# A nanobody on the surface of SpoVG

The surface covered by this nanobody combines the C-terminal helix and tail of the target with nearby strands and loops, mixing hydrophobic side chains, charged groups and exposed backbone. The target is septation protein SpoVG from the Bacteroidota/Chlorobiota group, possibly a single domain of it. All structures and binding effects here were computed, and only experiments could confirm them.

Target sequence: MRVLNMKKFSGSNHLRAFFDVETTEEITIKGFKIADGKNGLFIAPPSDQDKNDKKKYWDKVKMPRELKEKLTTMALAEYEKLSG

Starting nanobody: QVQLVESGGGSVQAGGSLRLSCAASGRTGSLLTMAWFRQAPGKERENVAVIRIYSGSTYYAESVKGRFTISRDNAKNTVYLQMNSLKPEDTAVYYCAATRDTYRTPRSPEAYDYWGQGTQVTVSS

Predicted structure:
Amino acid sequence: MRVLNMKKFSGSNHLRAFFDVETTEEITIKGFKIADGKNGLFIAPPSDQDKNDKKKYWDKVKMPRELKEKLTTMALAEYEKLSG
Amino acid sequence: QVQLVESGGGSVQAGGSLRLSCAASGRTGSLLTMAWFRQAPGKERENVAVIRIYSGSTYYAESVKGRFTISRDNAKNTVYLQMNSLKPEDTAVYYCAATRDTYRTPRSPEAYDYWGQGTQVTVSS
């Protein structure tokens, strides 16, 4: 599993970056995000906006907790290296 | 908001060792980089060592390379500075610093959002 195409986003206090994920099976999943929430930095999968509530989103990708934790560490290690 | 508290300072003879600790509390989950700085009387504050939280990459000032080691305990949000082979020139107030921002080489004081109150280190001949 690899983090690809990390790009810093400077247009928001909450959204910090976008990145893509290549799985071991060589599937590339585009549109992961790094965000700064109440409890600090976290990753968010690509999502769709709810048809009835514009503030609600549905994840397009689900991951086991252990895999999400590993991906979070990998993504933040790439993010911290980005130039300002 | 983040609070940083240094400990471990004191007086030691030249050639001796000290270990400084910096405990971070509060909203530490957004921190990316932590560092040690020092300021001797009449001098500007200078970077001593840097550690990146997620990659673990480190940087040291030339004057301390081979003598000082920065490290971090992930579980306790604590950063350490092991200072060996201390010299009178190492006498200073040592400050812990942290930032939420990305930087290629965060050696400047302006790169850091949060600062501790400092701990005195005195090295006598």

Numbering runs sequentially along each chain, without an antibody scheme. In the starting model, the binder's CDR1 lay against target Asp36, Gly37 and Leu41 and reached the helix. CDR2 gathered around target Glu80, while CDR3 spanned target Lys8, Arg16, Asp36 and the helix end. Every mutation was made in the binder, and each variant was compared with the parent sequence, the best design up to that point.

## Ser55→Arg + Gly56→Ile

Carrying Ser55→Arg + Gly56→Ile, the modelled complex appeared far less stable than that of the parent sequence. Ser55 in CDR2 had hydrogen-bonded to target Glu80 through both backbone and side chain, while Gly56 only grazed it. The variant could not be placed reliably. Arginine complements glutamate in charge, but two bulky residues may have distorted this close-fitting loop.

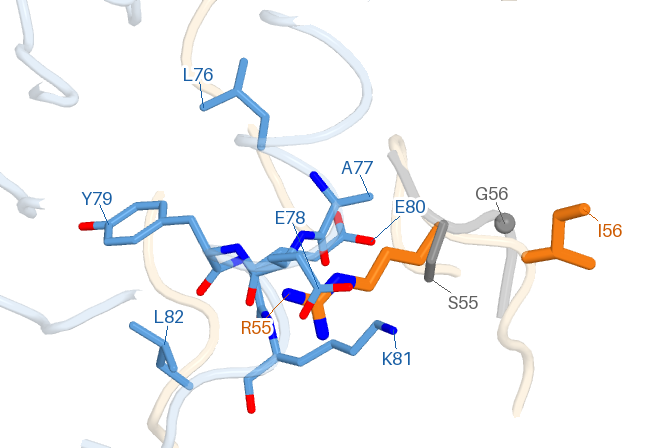
Ser55→Arg + Gly56→Ile overlaid on the parent pose near target Glu80, with old side chains gray, new ones orange and target residues blue. Each close-up shows one of several predicted models, with close polar atoms joined by dashes; the text counts only contacts that most of the models share.

## Gly56→Ala + Tyr103→Thr

Introduced into the parent sequence, Gly56→Ala + Tyr103→Thr greatly tightened predicted binding. Tyr103 in CDR3 had only brushed target Glu80 and Leu82, whereas Thr103 formed backbone-to-backbone hydrogen bonds with both. The backbone of binder Arg100 also gained a bond to target Arg16, while Ala56 made no lasting contact. The smaller threonine may have let CDR3 settle against the helix end, although the two mutations' contributions were not separated. Both were carried forward.

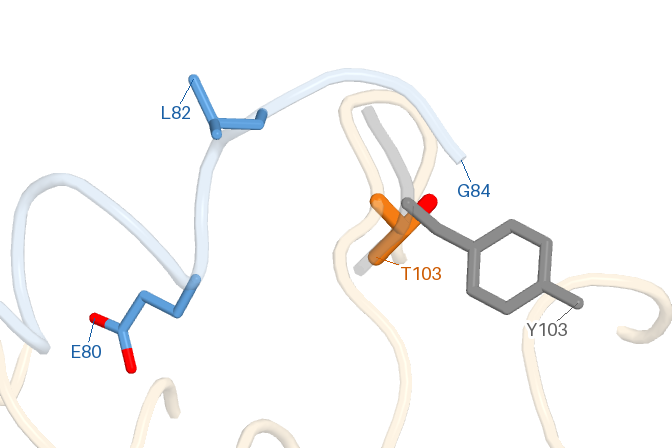
Tyr103→Thr beside target Glu80, Leu82 and Gly84.

## Leu32→Thr + Arg52→Phe

The predicted outcome of Leu32→Thr + Arg52→Phe was a large loss of binding. Leu32 in CDR1 had rested against target Leu41, Tyr79 and Glu80. Arg52 in CDR2 had lain along target Glu80 and Lys81, hydrogen-bonding to the Glu80 backbone. No dependable pose emerged. Threonine offers less hydrophobic surface and phenylalanine has no side-chain donor, so either could have been responsible.

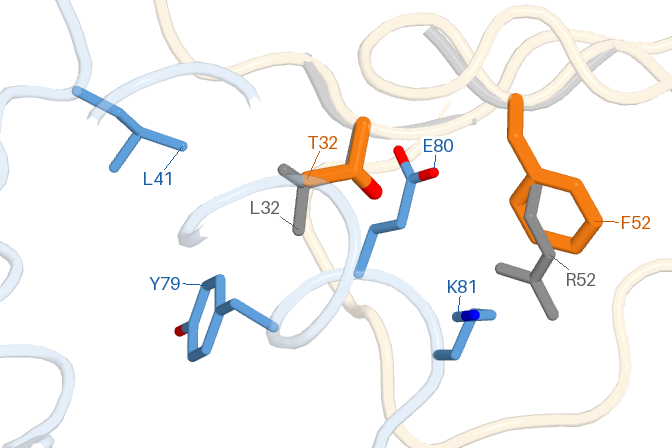
Leu32→Thr + Arg52→Phe overlaid on the parent pose near target Leu41, Tyr79, Glu80 and Lys81.

## Ser30→Arg + Tyr54→Phe

There was reason to expect much weaker binding from Ser30→Arg + Tyr54→Phe. Ser30 had hydrogen-bonded to target Asp36, while Tyr54 had covered target Leu76 and Ala77 and bonded to Glu80 through its backbone. The variant's position was uncertain. Phenylalanine retains the ring, which casts some suspicion on the much longer arginine, but the missing tyrosine hydroxyl could also have mattered.

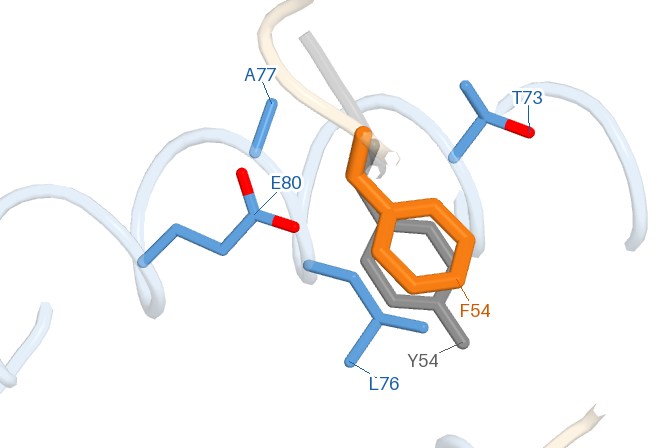
Tyr54→Phe beside target Thr73, Leu76, Ala77 and Glu80.

## Arg27→Asn + Gly29→Tyr

Arg27→Asn + Gly29→Tyr gave a far worse predicted binder. Arg27 had formed a salt bridge with target Asp36 and a hydrogen bond to the Gly37 backbone, and Gly29 had paired its backbone with that of target Leu41. No convincing complex was found. Asparagine lacks arginine's charge and reach, and tyrosine may have obstructed the close approach that glycine allowed.

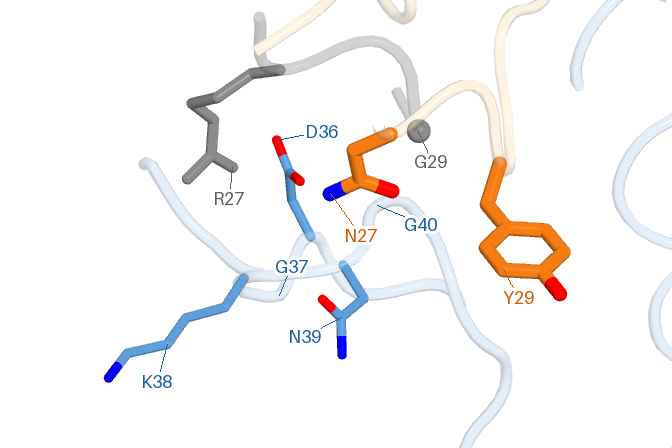
Arg27→Asn + Gly29→Tyr beside the target segment from Asp36 to Gly40.

## Thr102→Trp

With Thr102→Trp, the computed complex looked much less stable. Thr102 in CDR3 had nestled against target Tyr79, Glu80 and Leu82, hydrogen-bonding to Lys8 and to the backbones of Leu82 and Ser83. The variant had no well-defined pose. An indole was probably too large for this niche and could not reproduce the hydroxyl's bonds.

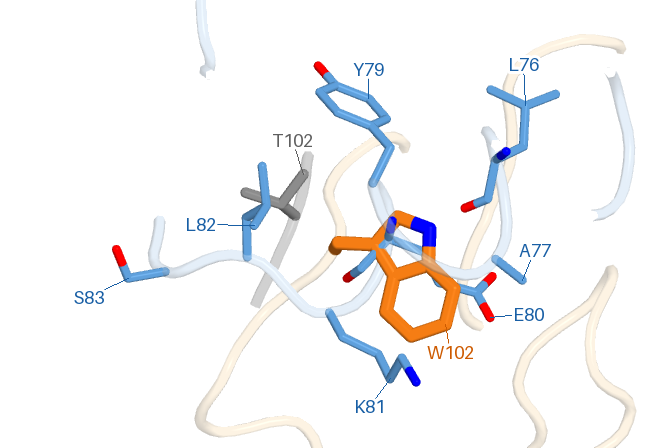
Thr102→Trp overlaid on the parent pose near target Tyr79, Glu80, Leu82 and Ser83.

## Thr102→Leu

Placed in the parent sequence, Thr102→Leu loosened predicted binding. Leucine packed against target Lys8, Tyr79, Glu80 and Ser83 but made none of threonine's hydrogen bonds. Binder Tyr54 gained packing with Glu80, while binder Arg52 lost its hold on Glu80 and Lys81. Nonpolar contact apparently could not replace the polar network.

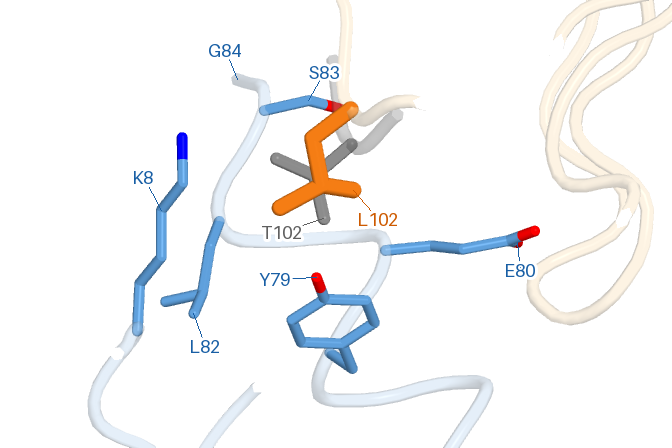
Thr102→Leu among target Lys8, Tyr79, Glu80 and Ser83.

## Gly29→Ile + Leu32→Asn

The computed result of Gly29→Ile + Leu32→Asn was a steep drop in binding. Both original residues had touched target Leu41, Gly29 through its backbone and Leu32 through packing, and the variant found no trustworthy placement. Isoleucine may have crowded the backbone pairing, or asparagine may have been too polar for the patch beside target Tyr79.

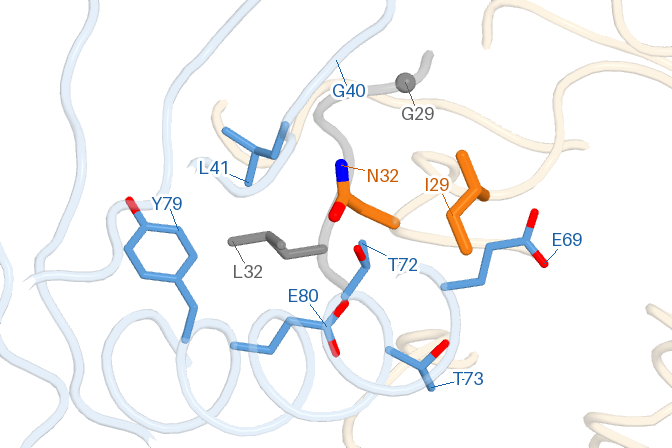
Gly29→Ile + Leu32→Asn near target Gly40, Leu41 and Tyr79.

## Tyr54→Gly

Tyr54→Gly was expected to make binding much weaker. It removed the ring that had covered target Leu76 and Ala77, and the pose became uncertain. Glycine could in principle keep the backbone bond to target Glu80, so lost packing or a more flexible CDR2 was the likelier cause.

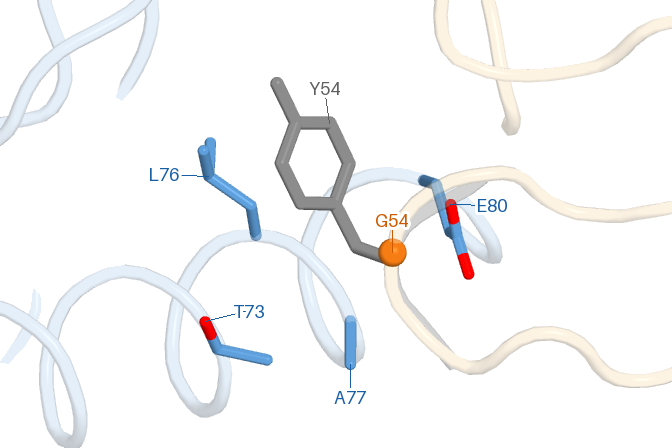
Tyr54→Gly overlaid on the parent pose near target Leu76, Ala77 and Glu80.

## Ser30→Ala + Thr102→Asn

Ser30→Ala + Thr102→Asn yielded a much poorer binder in the prediction, without a reliable pose. Alanine removed the hydroxyl that had bonded to target Asp36. Asparagine is polar, but its flat amide may not have matched threonine's fit between target Lys8 and the helix end. The two effects could not be disentangled.

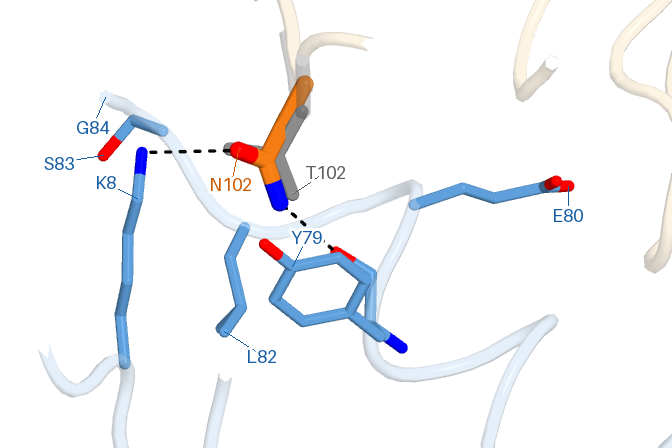
Thr102→Asn among target Lys8, Tyr79, Leu82 and Ser83.

## Thr102→Val + Thr103→Phe

Bearing Thr102→Val + Thr103→Phe, the modelled complex appeared far less stable. Val102 packed against target Glu80 and Ser83, and Phe103 against Lys8, Tyr79 and Leu82, but the hydrogen bonds of both threonines vanished. Binder Leu32 and Arg52 also lost contact with Glu80, although Tyr54 gained packing there. As with leucine at position 102, hydrophobic contact seemed a poor exchange for hydrogen bonds.

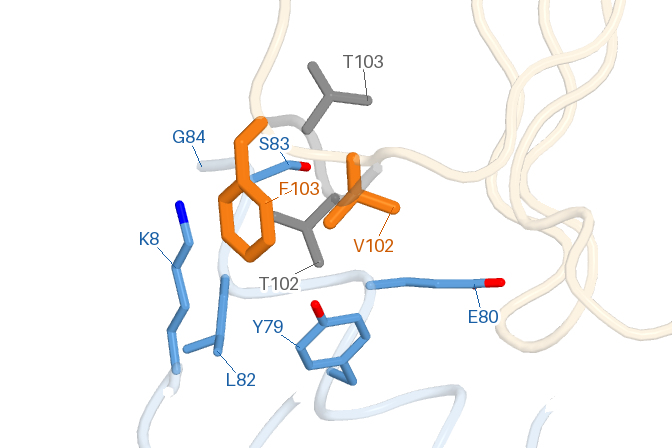
Thr102→Val + Thr103→Phe near target Lys8, Tyr79, Glu80, Leu82 and Ser83.

## Arg100→Gln

Built into the parent sequence, Arg100→Gln tightened predicted binding. Both residues bonded to target Arg16 through their backbone, so the contacts alone did not explain the gain. In the starting design, Arg100 had bridged to target Asp36 while lying near the like charge of Arg16, but that bridge was already absent in the parent. Neutral glutamine may therefore have eased repulsion at little cost. This variant became the parent sequence.

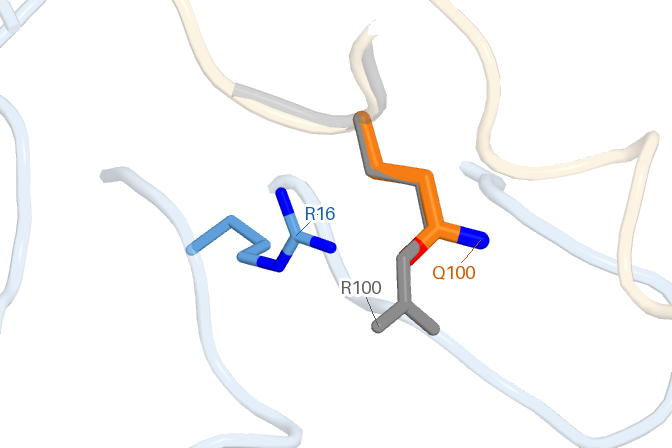
Arg100→Gln beside target Arg16.

## Thr103→Gln

The predicted consequence of Thr103→Gln was a large loss of binding. The backbone bonds to target Glu80 and Leu82 disappeared, leaving Gln103 without a persistent contact. Binder Arg52 also left target Lys81, and Thr102 lost its bond to target Ser83. Compact, β-branched threonine may have supported a loop shape that longer side chains did not.

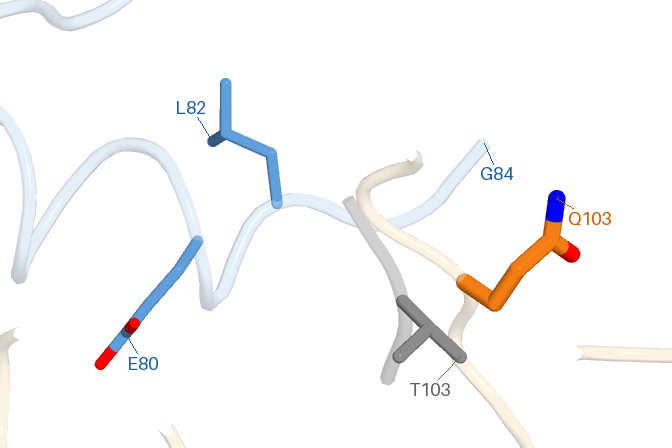
Thr103→Gln near target Glu80, Leu82 and Gly84.

## Leu32→His + Tyr54→Leu

Much weaker binding was to be expected from Leu32→His + Tyr54→Leu, which had no credible pose. Histidine brought a polar ring to the position facing target Leu41 and Tyr79, while leucine replaced the broad aromatic face over target Leu76 and Ala77. Either change could have spoiled the hydrophobic fit.

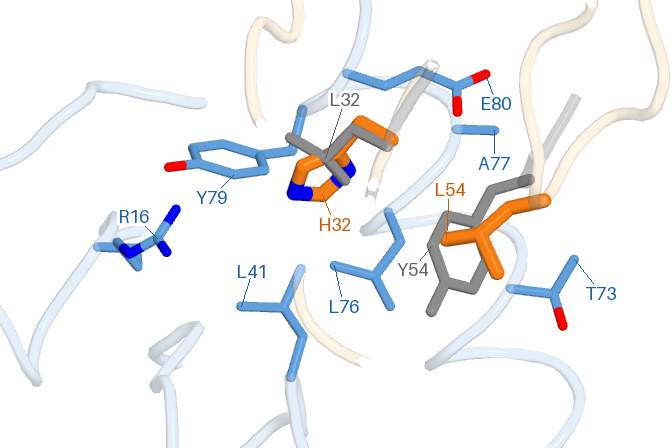
Leu32→His + Tyr54→Leu overlaid on the parent pose near target Leu41, Leu76, Ala77 and Tyr79.

## Leu32→Lys + Tyr54→Phe

Leu32→Lys + Tyr54→Phe made a far worse predicted binder, again with an uncertain placement. A charge at leucine's site against target Leu41 and Tyr79 was plausibly costly, even with Glu80 nearby. However, both variants containing Phe54 fared badly, so that mutation could not be assumed harmless.

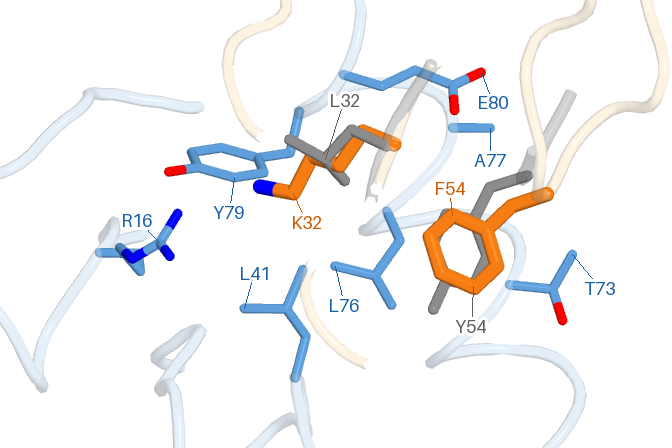
Leu32→Lys + Tyr54→Phe overlaid on the parent pose near target Leu41, Leu76, Tyr79 and Glu80.

## Arg52→Lys

Carrying Arg52→Lys, the computed complex seemed much less stable. Lysine only skimmed target Glu80, losing arginine's hydrogen bond and its packing along Glu80 and Lys81. In CDR3, Thr103 lost both backbone bonds and Thr102 its bond to target Ser83. Since the charge was conserved, the reach and shape of the guanidinium group probably mattered, perhaps also in positioning CDR3.

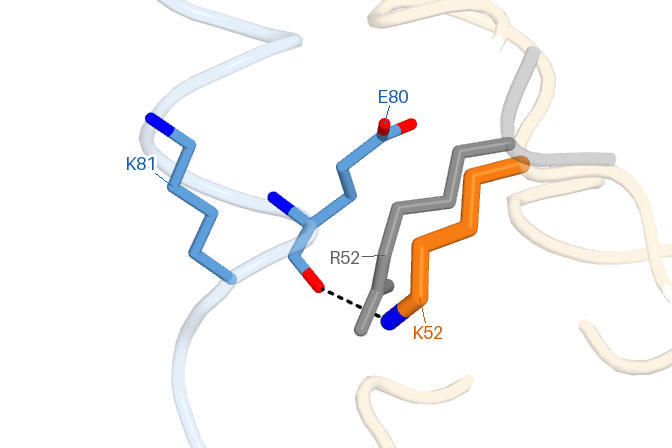
Arg52→Lys beside target Glu80 and Lys81.

## Arg27→Glu

Introduced into the parent sequence, Arg27→Glu loosened predicted binding. The salt bridge to target Asp36 and the bond to the Gly37 backbone were lost, and glutamate found no stable partner. A carboxylate presumably suited this acidic spot poorly, though the other contacts survived.

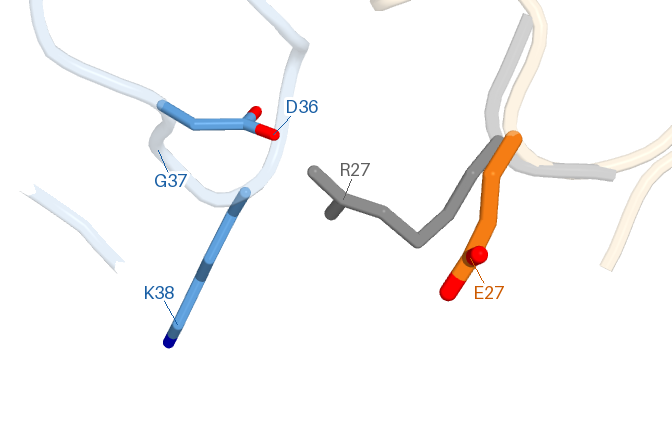
Arg27→Glu near target Asp36, Gly37 and Lys38.

## Ser55→Ile

The modelled outcome of Ser55→Ile was a severe loss of binding, with no dependable pose. Isoleucine removed the hydroxyl that had bonded to target Glu80 and put nonpolar bulk beside the carboxylate. Together with the earlier arginine variant, this suggested a need for a small hydrogen-bond donor.

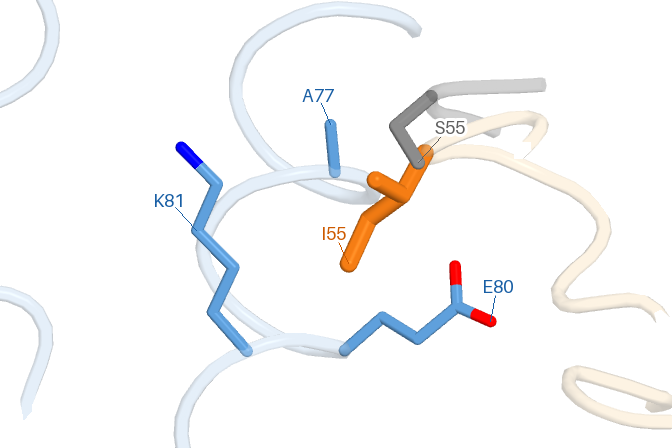
Ser55→Ile near target Ala77, Glu80 and Lys81.

## Arg52→Gln + Thr103→Tyr

There was reason to expect far weaker binding from Arg52→Gln + Thr103→Tyr, and no reliable complex emerged. Glutamine lacked the guanidinium group at the position facing target Glu80 and Lys81. Position 103 reverted to tyrosine, which had not formed threonine's backbone bonds in the starting design. Both changes may have contributed.

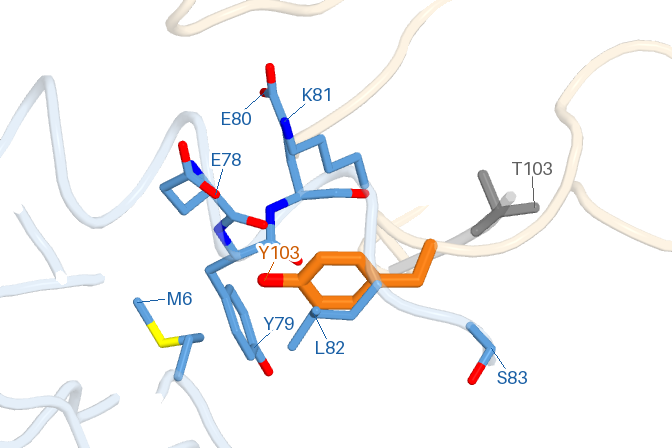
Arg52→Gln + Thr103→Tyr overlaid on the parent pose near target Glu80, Lys81 and Leu82.

## The final design

The best design carried Gly56→Ala + Arg100→Gln + Tyr103→Thr. It was predicted to bind far better than the starting nanobody, with a confidently modelled interface.

Final nanobody: QVQLVESGGGSVQAGGSLRLSCAASGRTGSLLTMAWFRQAPGKERENVAVIRIYSASTYYAESVKGRFTISRDNAKNTVYLQMNSLKPEDTAVYYCAATQDTTRTPRSPEAYDYWGQGTQVTVSS

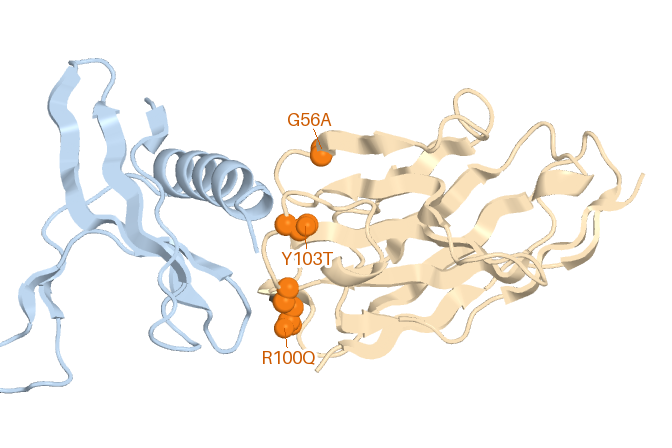
The final complex, with the target pale blue, the binder pale orange and side chains that differ from the start as orange spheres.

## What SpoVG wants from a binder

The predictions favored a close hydrogen-bonded fit around target Glu80 and the helix end. In CDR2, this meant arginine at position 52, a small hydroxyl at 55, and backbone bonds to Glu80 from 53 through 55. In CDR3, it meant threonine at 102 for target Lys8, Leu82 and Ser83, and threonine at 103 for backbone pairing. Neutral glutamine was preferred to arginine at 100, near target Arg16.

Binder Tyr54 supplied aromatic cover for target Leu76 and Ala77, and Arg27 a positive partner for Asp36. Binder Gly29, Ser30 and Leu32 also seemed worth keeping, for close backbone approach, hydrogen bonding and hydrophobic packing respectively, although they were changed only in pairs of mutations.

The predictions disfavored bulky or nonpolar replacements at 55 and 102, longer side chains at 103, loss of the side chain at 54, an acid at 27, and even the conservative lysine at 52.